Engineer: The target is the ATP synthase epsilon chain from Phycisphaerae: MSKTFRCTVVTPARAVFDDAVSYATFPAWDGQQGVLPGQSPILSRLGIGPMRVDADGGSQWWLVEGGFAQIRDDVLMILTERATPVDELSAAEAEEALVDANERARSGGVDRQVVEADQQRARARKAMALAHGGNPGH

The starting nanobody, numbered sequentially along its chain, is: QVQLVESGGGLVQPGGSLRLSCVDSRSGVRLILMNWYRQAPGKERELVAALNILGTTKYADSVKGRFTISRDNAKNTVYLQMRDLKPEDTAVYYCNLLSLSDKSGGPWGQGTQVTVSS

A model of the two together, with the target as the first chain:
């Protein structure tokens, strides 16, 4: 019998995923965290990056953007501001957002941290979208 | 069939260094996450290092500051540079390279043995 743990992914609007998984990975703010059954308790801020789960029905990928991750009693709870299934990401929209954020960065406004975060989100969305529909290898 | 080939393992004294390589024979595969795992006799497999498509890394606490994961896209190879090796690092090391097309956890290599003994 394969060991599993419960994984839930919740946004402000709804629960996006809730099932038993054998493996999960999520972007902690300090790096890409991997989780196996019996993982010690964790409470971590989320960064921006790929999240994957392995369940009996197959593997699923999202881009998660901010929030928190908690592991307690063999339950992984992801509370994220946004979880976008990888096949719903648009490279064109991400490129447009990146161009906009780069323009705001050149203007030198007081919202430097916000602009840097917008650049990071746009780069991540673009990279994931291109990996889904782009040429293999790069 | 997916084939990952690990190499670079061996016998080394405490404090020594090794560089492991994982060569991916698949062409044109778009990798999202590149992992190194290890498994010591009688123990569960544990994640040692991860590198994602955004360039972000994560290391197990037991290897932070001693191990470095990297990728050479031109050679389609993922590396694990291990420094200041300790007996506790003795294990078979496996790479695991995940793409969007992998439905069930992605392919694993055969592993390479690292033995650290005084």
């Amino acid at each position: 019998m394969s060991k599993t743990f419960r994984c839930t992914v919740v946004t402000p609007a709804r629960a996006v995923f809730d099932d038993a998984v054998s493996y999960a990975t999520f972007p902690a703010w300090d790096g890409q965290q991997g989780v196996l059954p019996g993982q010690s308790p964790i409470l971590s801020r989320l960064g921006i990056g790929p999240m994957r789960v392995d369940a009996d029905g197959g593997s699923q990928w999202w881009l998660v953007e901010g929030g928190f991750a908690q592991i307690r009693d063999d339950v992984l709870m992801i509370l994220t501001e946004r979880a976008t299934p990888v096949d719903e990401l648009s490279a064109a929209e991400a490129e447009e957002a990146l161009v906009d954020a780069n323009e705001r960065a050149r203007s030198g406004g007081v919202d430097r941290q916000v602009v840097e975060a917008d650049q990071q989100r746009a780069r991540a969305r673009k990279a994931m979208a291109l990996a889904h529909g782009g040429n293999p290898g790069h | 069939q997916v084939q990952l080939v690990e190499s670079g393992g061996g016998l080394v004294q405490p404090g020594g260094s090794l560089r492991l390589s994982c060569v991916d024979s698949r062409s044109g595969v778009r990798l999202i996450l590149m992992n190194w795992y290890r498994q010591a006799p009688g123990k569960e497999r544990e994640l040692v290092a991860a590198l994602n498509i955004l360039g972000t890394t994560k290391y197990a606490d037991s290897v932070k500051g001693r191990f470095t994961i990297s990728r050479d896209n031109a050679k389609n190879t993922v590396y694990l540079q291990m420094r200041d090796l300790k007996p506790e690092d003795t294990a078979v090391y496996y790479c695991n390279l995940l793409s969007l097309s992998d439905k069930s956890g992605g392919p694993w290599g055969q592993g390479t043995q690292v033995t650290v003994s005084s």

Analyst: All structures and outcomes here are computed predictions, untested by experiment.

Engineer: What does R30→I/S104→G do to the binder?

Analyst: It is predicted to be deleterious. In CDR1, R30 lies against target A131 and G134 and hydrogen-bonds to the G134 backbone, whereas isoleucine keeps only A131. In CDR3, position 104 makes glancing contact either way. Binder L33 gains packing on target W61, and binder D102 a backbone hydrogen bond to target R52, but K103 loses its backbone-to-backbone bond with target S59. The losses may outweigh the gains, though neither substitution is isolated. The starting design stays the parent.

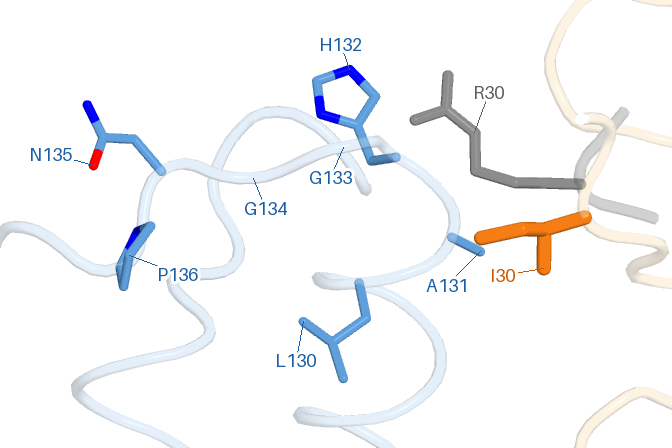
R30→I near target A131 and G134, with the old side chain in gray, the new one in orange and target residues in blue. Only one of the repeated predictions is pictured each time, with dashes for its possible hydrogen bonds; the description keeps to bonds found in a majority of the models.

Engineer: And G28→D/R30→Y, both in CDR1?

Analyst: This mutant is expected to reduce affinity. G28 has no lasting contact with the target, and tyrosine removes the flexible, charged side chain that reaches target G134. The mutant has no reliable placement on the target, so its new contacts are unknown and the cause stays open.

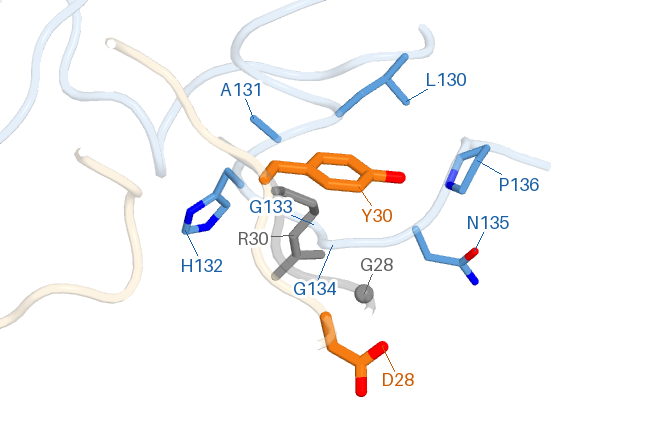
G28→D/R30→Y, with target residues L130 through P136.

Engineer: How does K103→L/S104→D fare in CDR3?

Analyst: It is predicted to be deleterious, and its binding mode is uncertain. The parent's K103 bonds to target S59 through its backbone, which leucine could also do, and S104 only grazes target R52 and S59. Those contacts don't explain the result, although trading a positive charge for a negative one might alter the loop.

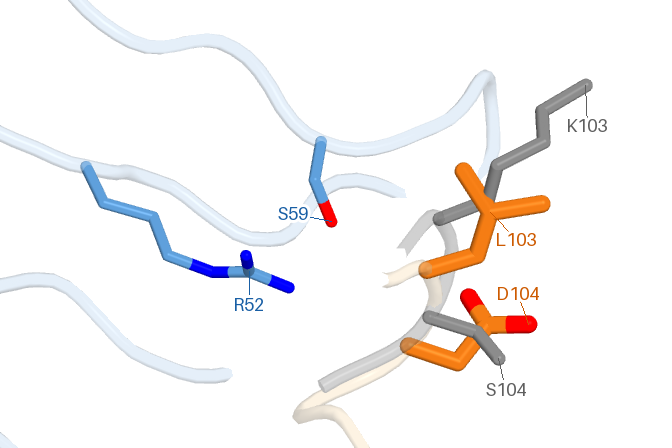
K103→L/S104→D beside target R52 and S59.

Engineer: What about S99→P/S104→F?

Analyst: A large reduction in affinity is expected, with no dependable pose. Both serines sit at the edge of contact, S99 near target R52 and W61. Proline restricts the backbone and removes its hydrogen-bond donor, which could reshape CDR3, but its effect can't be separated from the phenylalanine's.

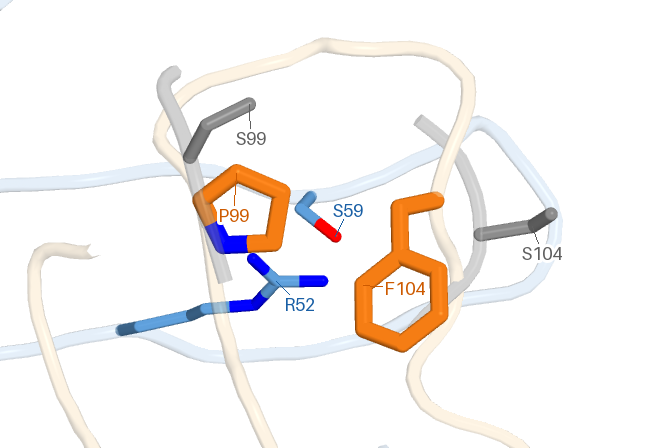
S99→P/S104→F beside target R52 and S59.

Engineer: What happens with G28→S/I32→R/L98→F/K103→T?

Analyst: The combination is predicted to be strongly deleterious. Binder I32 rests on a nonpolar patch formed by target P50, W61 and M128, while L98 in CDR3 packs against target R52 and W61. Arginine would bring charge to that patch, and phenylalanine would need more room than leucine. Either could hurt, but the pose is unresolved and positions 28 and 103 change too.

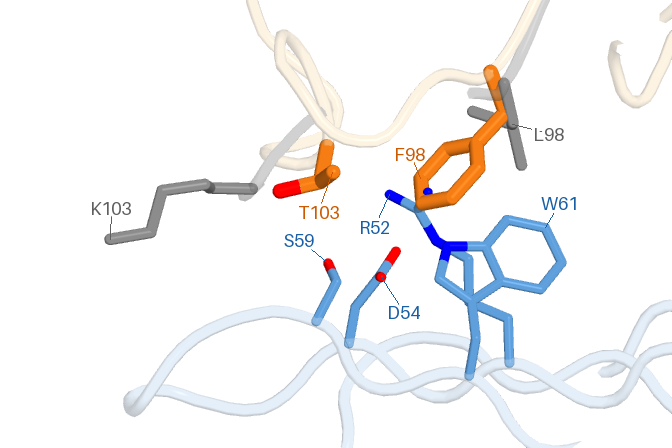
L98→F/K103→T overlaid on the parent's pose, with target R52, D54, S59 and W61.

Engineer: And N35→I/N52→G/I53→G/S104→K?

Analyst: This is expected to reduce affinity sharply, and no clear binding mode emerges. In the parent's CDR2, N52 hydrogen-bonds to target Q32 and touches P50, while I53 brushes the target helix at A127, M128 and A131. Adjacent glycines remove both side chains and may loosen the loop. Binder N35 also loses its polar group near target Y23, and lysine adds charge near target R52, so there are several possible causes.

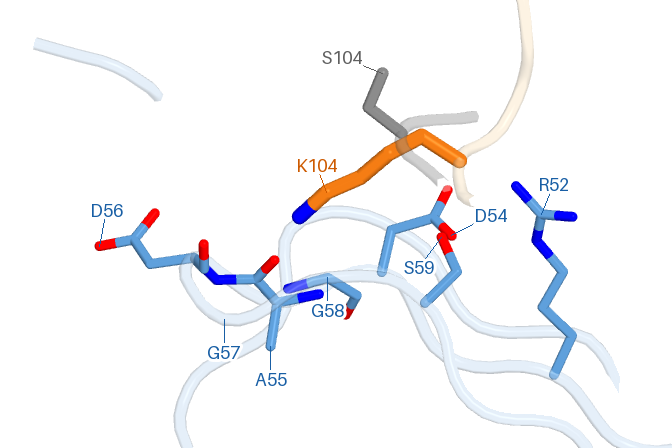
S104→K overlaid on the parent's pose, with target R52 and D54 through S59.

Engineer: How about R30→W/N52→Q/T56→N/S99→W?

Analyst: It is predicted to be highly deleterious. Glutamine lengthens the side chain that meets target Q32, and asparagine replaces a CDR2 threonine lying against target G31. The tryptophans add bulk where the parent approaches target A131 and W61. Crowding is plausible, but there is no trustworthy pose to confirm it.

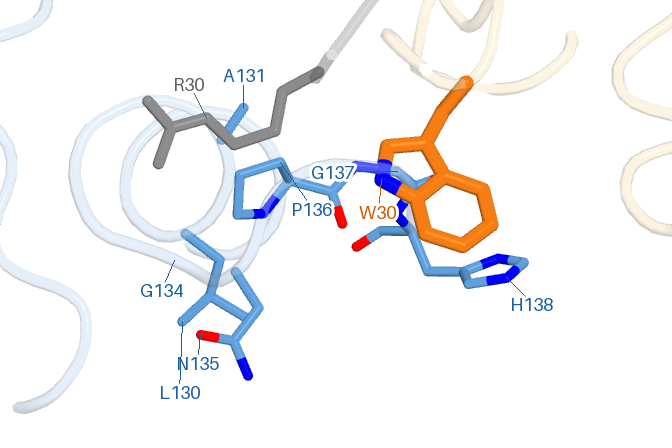
R30→W overlaid on the parent's pose, with target L130, A131 and G134 through H138.

Engineer: What is the outcome for N52→R/L98→R?

Analyst: Affinity is expected to fall steeply, and the placement is again uncertain. Binder position 98 faces target R52 and W61, so arginine there would replace nonpolar packing with a charge beside a like charge. At binder position 52, it may be too long for the space by target Q32 and P50. Both explanations are inferences from the parent.

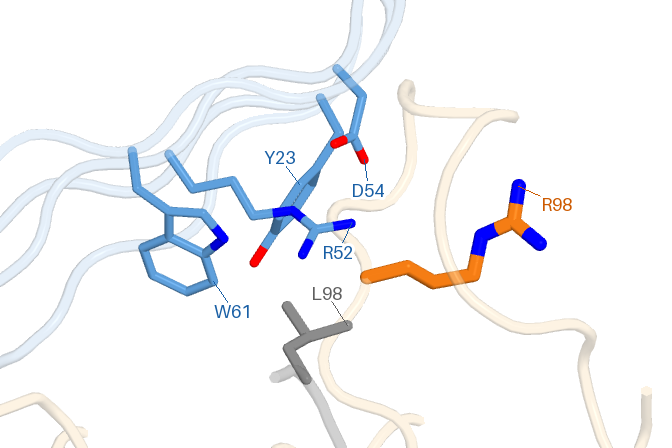
L98→R overlaid on the parent's pose, with target Y23, R52, D54 and W61.

Engineer: And N52→F/L54→V, within CDR2?

Analyst: That pair is predicted to be strongly deleterious, without a convincing pose. Phenylalanine puts a large ring by the polar target Q32, and valine shortens the side chain that reaches target A124. Every mutant so far that changes binder N52 fares much worse, perhaps because the site prefers a compact polar residue, but each carries other substitutions.

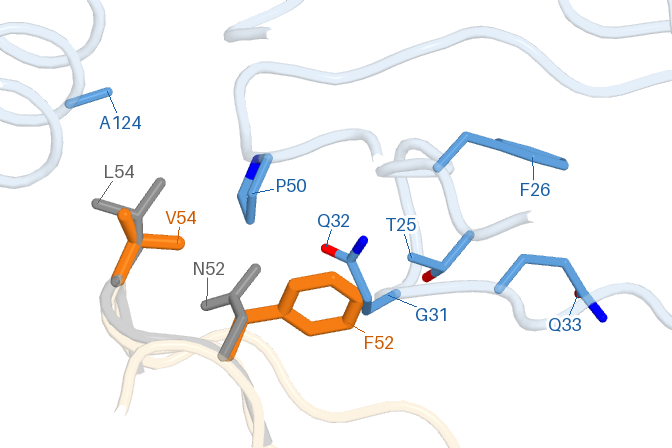
N52→F/L54→V overlaid on the parent's pose, with target residues including Q32, P50 and A124.

Engineer: What does K103→Y/S104→G give?

Analyst: It is expected to reduce affinity greatly. Tyrosine keeps the backbone groups that K103 offers target S59, so those bonds alone don't account for it. Glycine at 104 also appears in the first mutant, which loses one of them, hinting that loop shape matters. With no reliable pose here, that remains tentative.

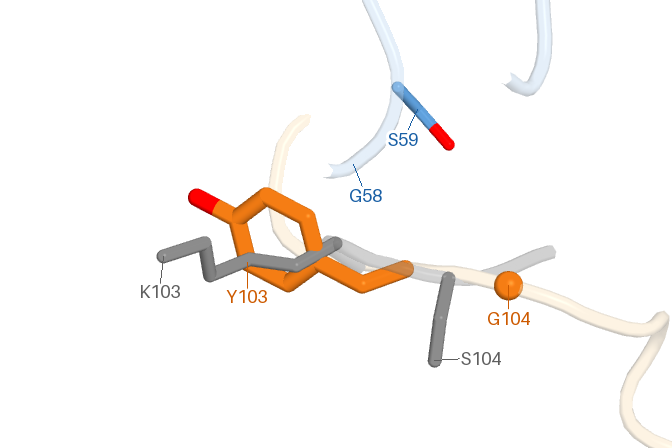
K103→Y/S104→G beside target G58 and S59.

Engineer: How does R30→I/N35→D/L54→T/G105→S compare?

Analyst: It is predicted to be deleterious, with an unresolved binding mode. Isoleucine again cannot make R30's bond to target G134, and threonine offers target A124 less nonpolar surface than leucine. Aspartate adds charge near target Y23, while serine constrains a glycine that skims target R52, D54 and S59. No single cause stands out, and the parent is still the starting design.

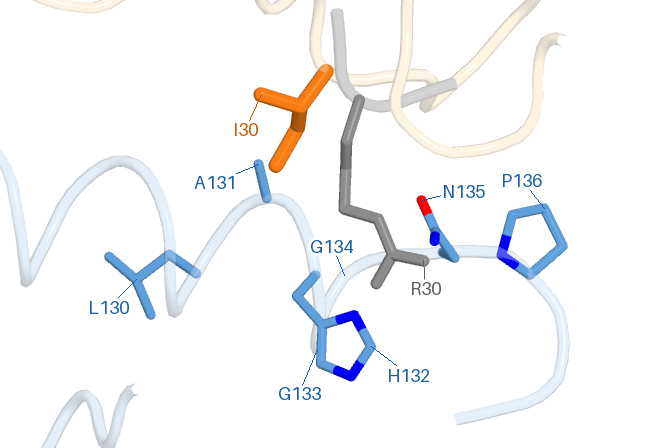
R30→I, with target residues L130 through P136.

Engineer: What about L33→I/L100→V/S104→W/G106→W?

Analyst: This mutant is predicted to be strongly beneficial and becomes the parent. In CDR1, I33 keeps leucine's contacts with target T25 and Q32 and adds P50 and W61. In CDR3, V100 holds target W61, V86 and H132 but gives up A131, which binder I32 now touches. W104 lies against the target loop at G57 and G58, where the absence of side chains may let a flat ring approach the backbone. W106 only grazes target R52 and D54.

Elsewhere, binder N35 gains a hydrogen bond to target Y23 and framework Y37 packs on target L36, while binder K58 loses its bond to target Q33. Broader packing probably helps, but the credit belongs to the set. Bulk at 104 is evidently tolerated here, despite the earlier phenylalanine mutant.

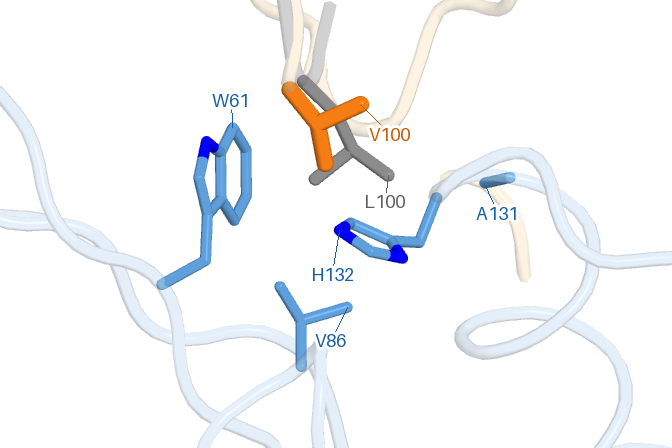
L100→V among target W61, V86, A131 and H132.

Engineer: On that parent, what does I32→V/D102→E do?

Analyst: It is expected to enhance affinity, so both substitutions carry forward. V32 stays on target P50, W61 and M128, though it no longer reaches A131. D102 already forms a salt bridge with target R52, and the longer glutamate keeps it while also packing against that arginine. Binder N96 gains a hydrogen bond to target Y23. The extra reach at 102 may be what helps, although the valine could contribute.

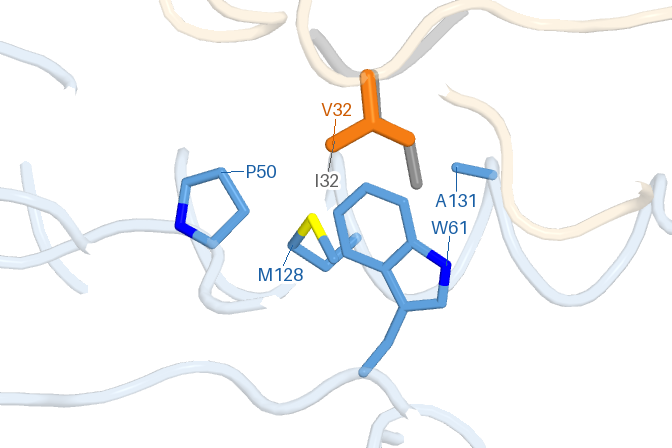
I32→V among target P50, W61, M128 and A131.

Engineer: And R30→K/N52→D?

Analyst: The pair is predicted to be beneficial and gives the new parent. By this stage R30 packs on target L130 and A131 without the G134 bond, and lysine keeps just A131. Binder D52 still lies against target Q32 but loses asparagine's hydrogen bond, so that bond appears dispensable. Binder K58 adds packing on target D30. These contacts don't readily explain the gain, though lysine preserves the charge at 30 and aspartate the compact, polar shape at 52.

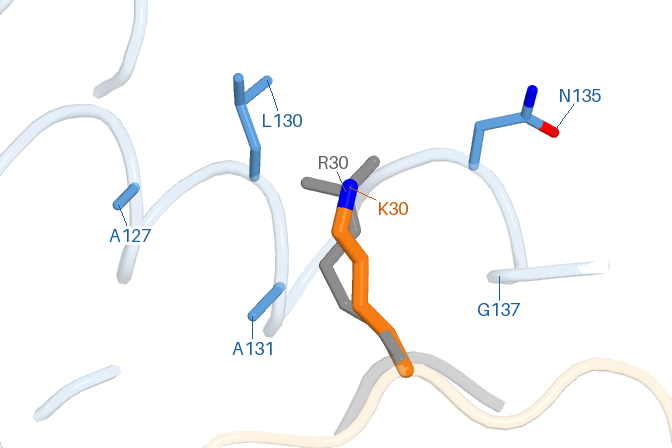
R30→K near target A127, L130, A131, N135 and G137.

Engineer: What follows from G28→A/K58→N?

Analyst: It is expected to reduce affinity, so the parent stands. Position 28 makes no steady contact as either residue. In CDR2, K58 forms a salt bridge with target D30 and packs on D30, G31 and Q33. Asparagine keeps only G31 and adds a hydrogen bond to the target Q32 backbone, while binder Y37 loses target L36. The missing charge pair is the likeliest cause, though an indirect effect of alanine is possible.

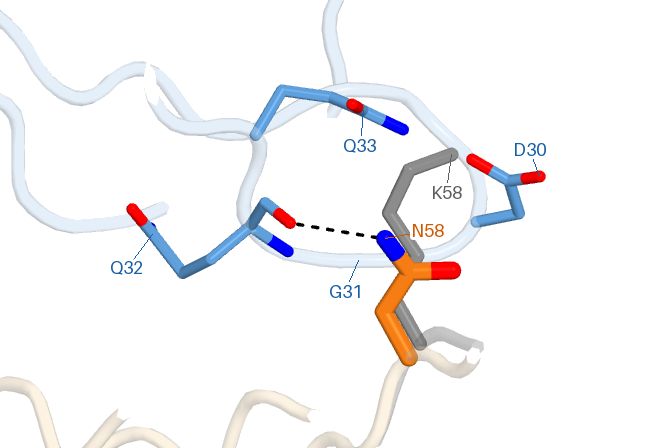
K58→N beside target D30, G31, Q32 and Q33.

Engineer: Which design is best overall?

Analyst: It carries R30→K/I32→V/L33→I/N52→D/L100→V/D102→E/S104→W/G106→W. Its interface is confidently modelled, and its predicted affinity is far better than the starting design's.

Its sequence is: QVQLVESGGGLVQPGGSLRLSCVDSRSGVKLVIMNWYRQAPGKERELVAALDILGTTKYADSVKGRFTISRDNAKNTVYLQMRDLKPEDTAVYYCNLLSVSEKWGWPWGQGTQVTVSS

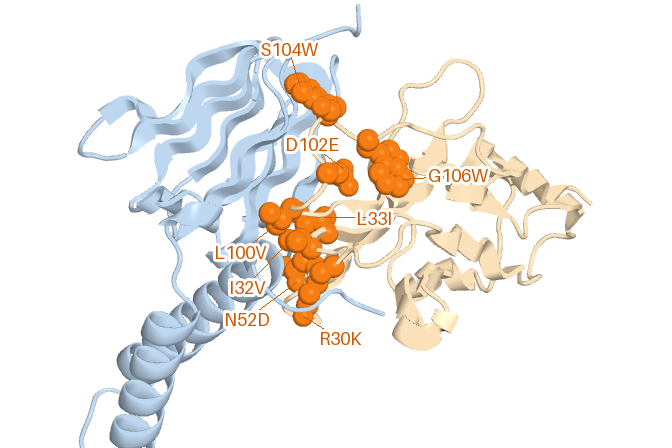
The final complex, with the target in pale blue, the binder in pale orange and side chains that differ from the start as orange spheres.

Engineer: What does this target want from a binder?

Analyst: The predictions favor branched nonpolar side chains around target W61. Binder V32, I33, L98 and V100 all meet it, and together they also cover P50, M128, A131 and H132. Binder I53 and L54 extend that packing along the target helix at A127 and A124.

Around this core, they favor two salt bridges, from binder K58 to target D30 and from binder E102 to target R52. Binder N35, Y37 and N96 supply hydrogen bonds to target Y23. CDR3 bonds to target S59 through the backbone of K103 and G105, with W104 against target G57 and G58. The best design also keeps a positive residue at binder position 30 and a compact polar one at 52.

The predictions disfavor mutants that put arginine at binder 32 or 98, bulk or glycine at 52, or proline at 99, and those that replace K58 or K103. Every substitution comes in combination, so these preferences are inferred from groups of changes.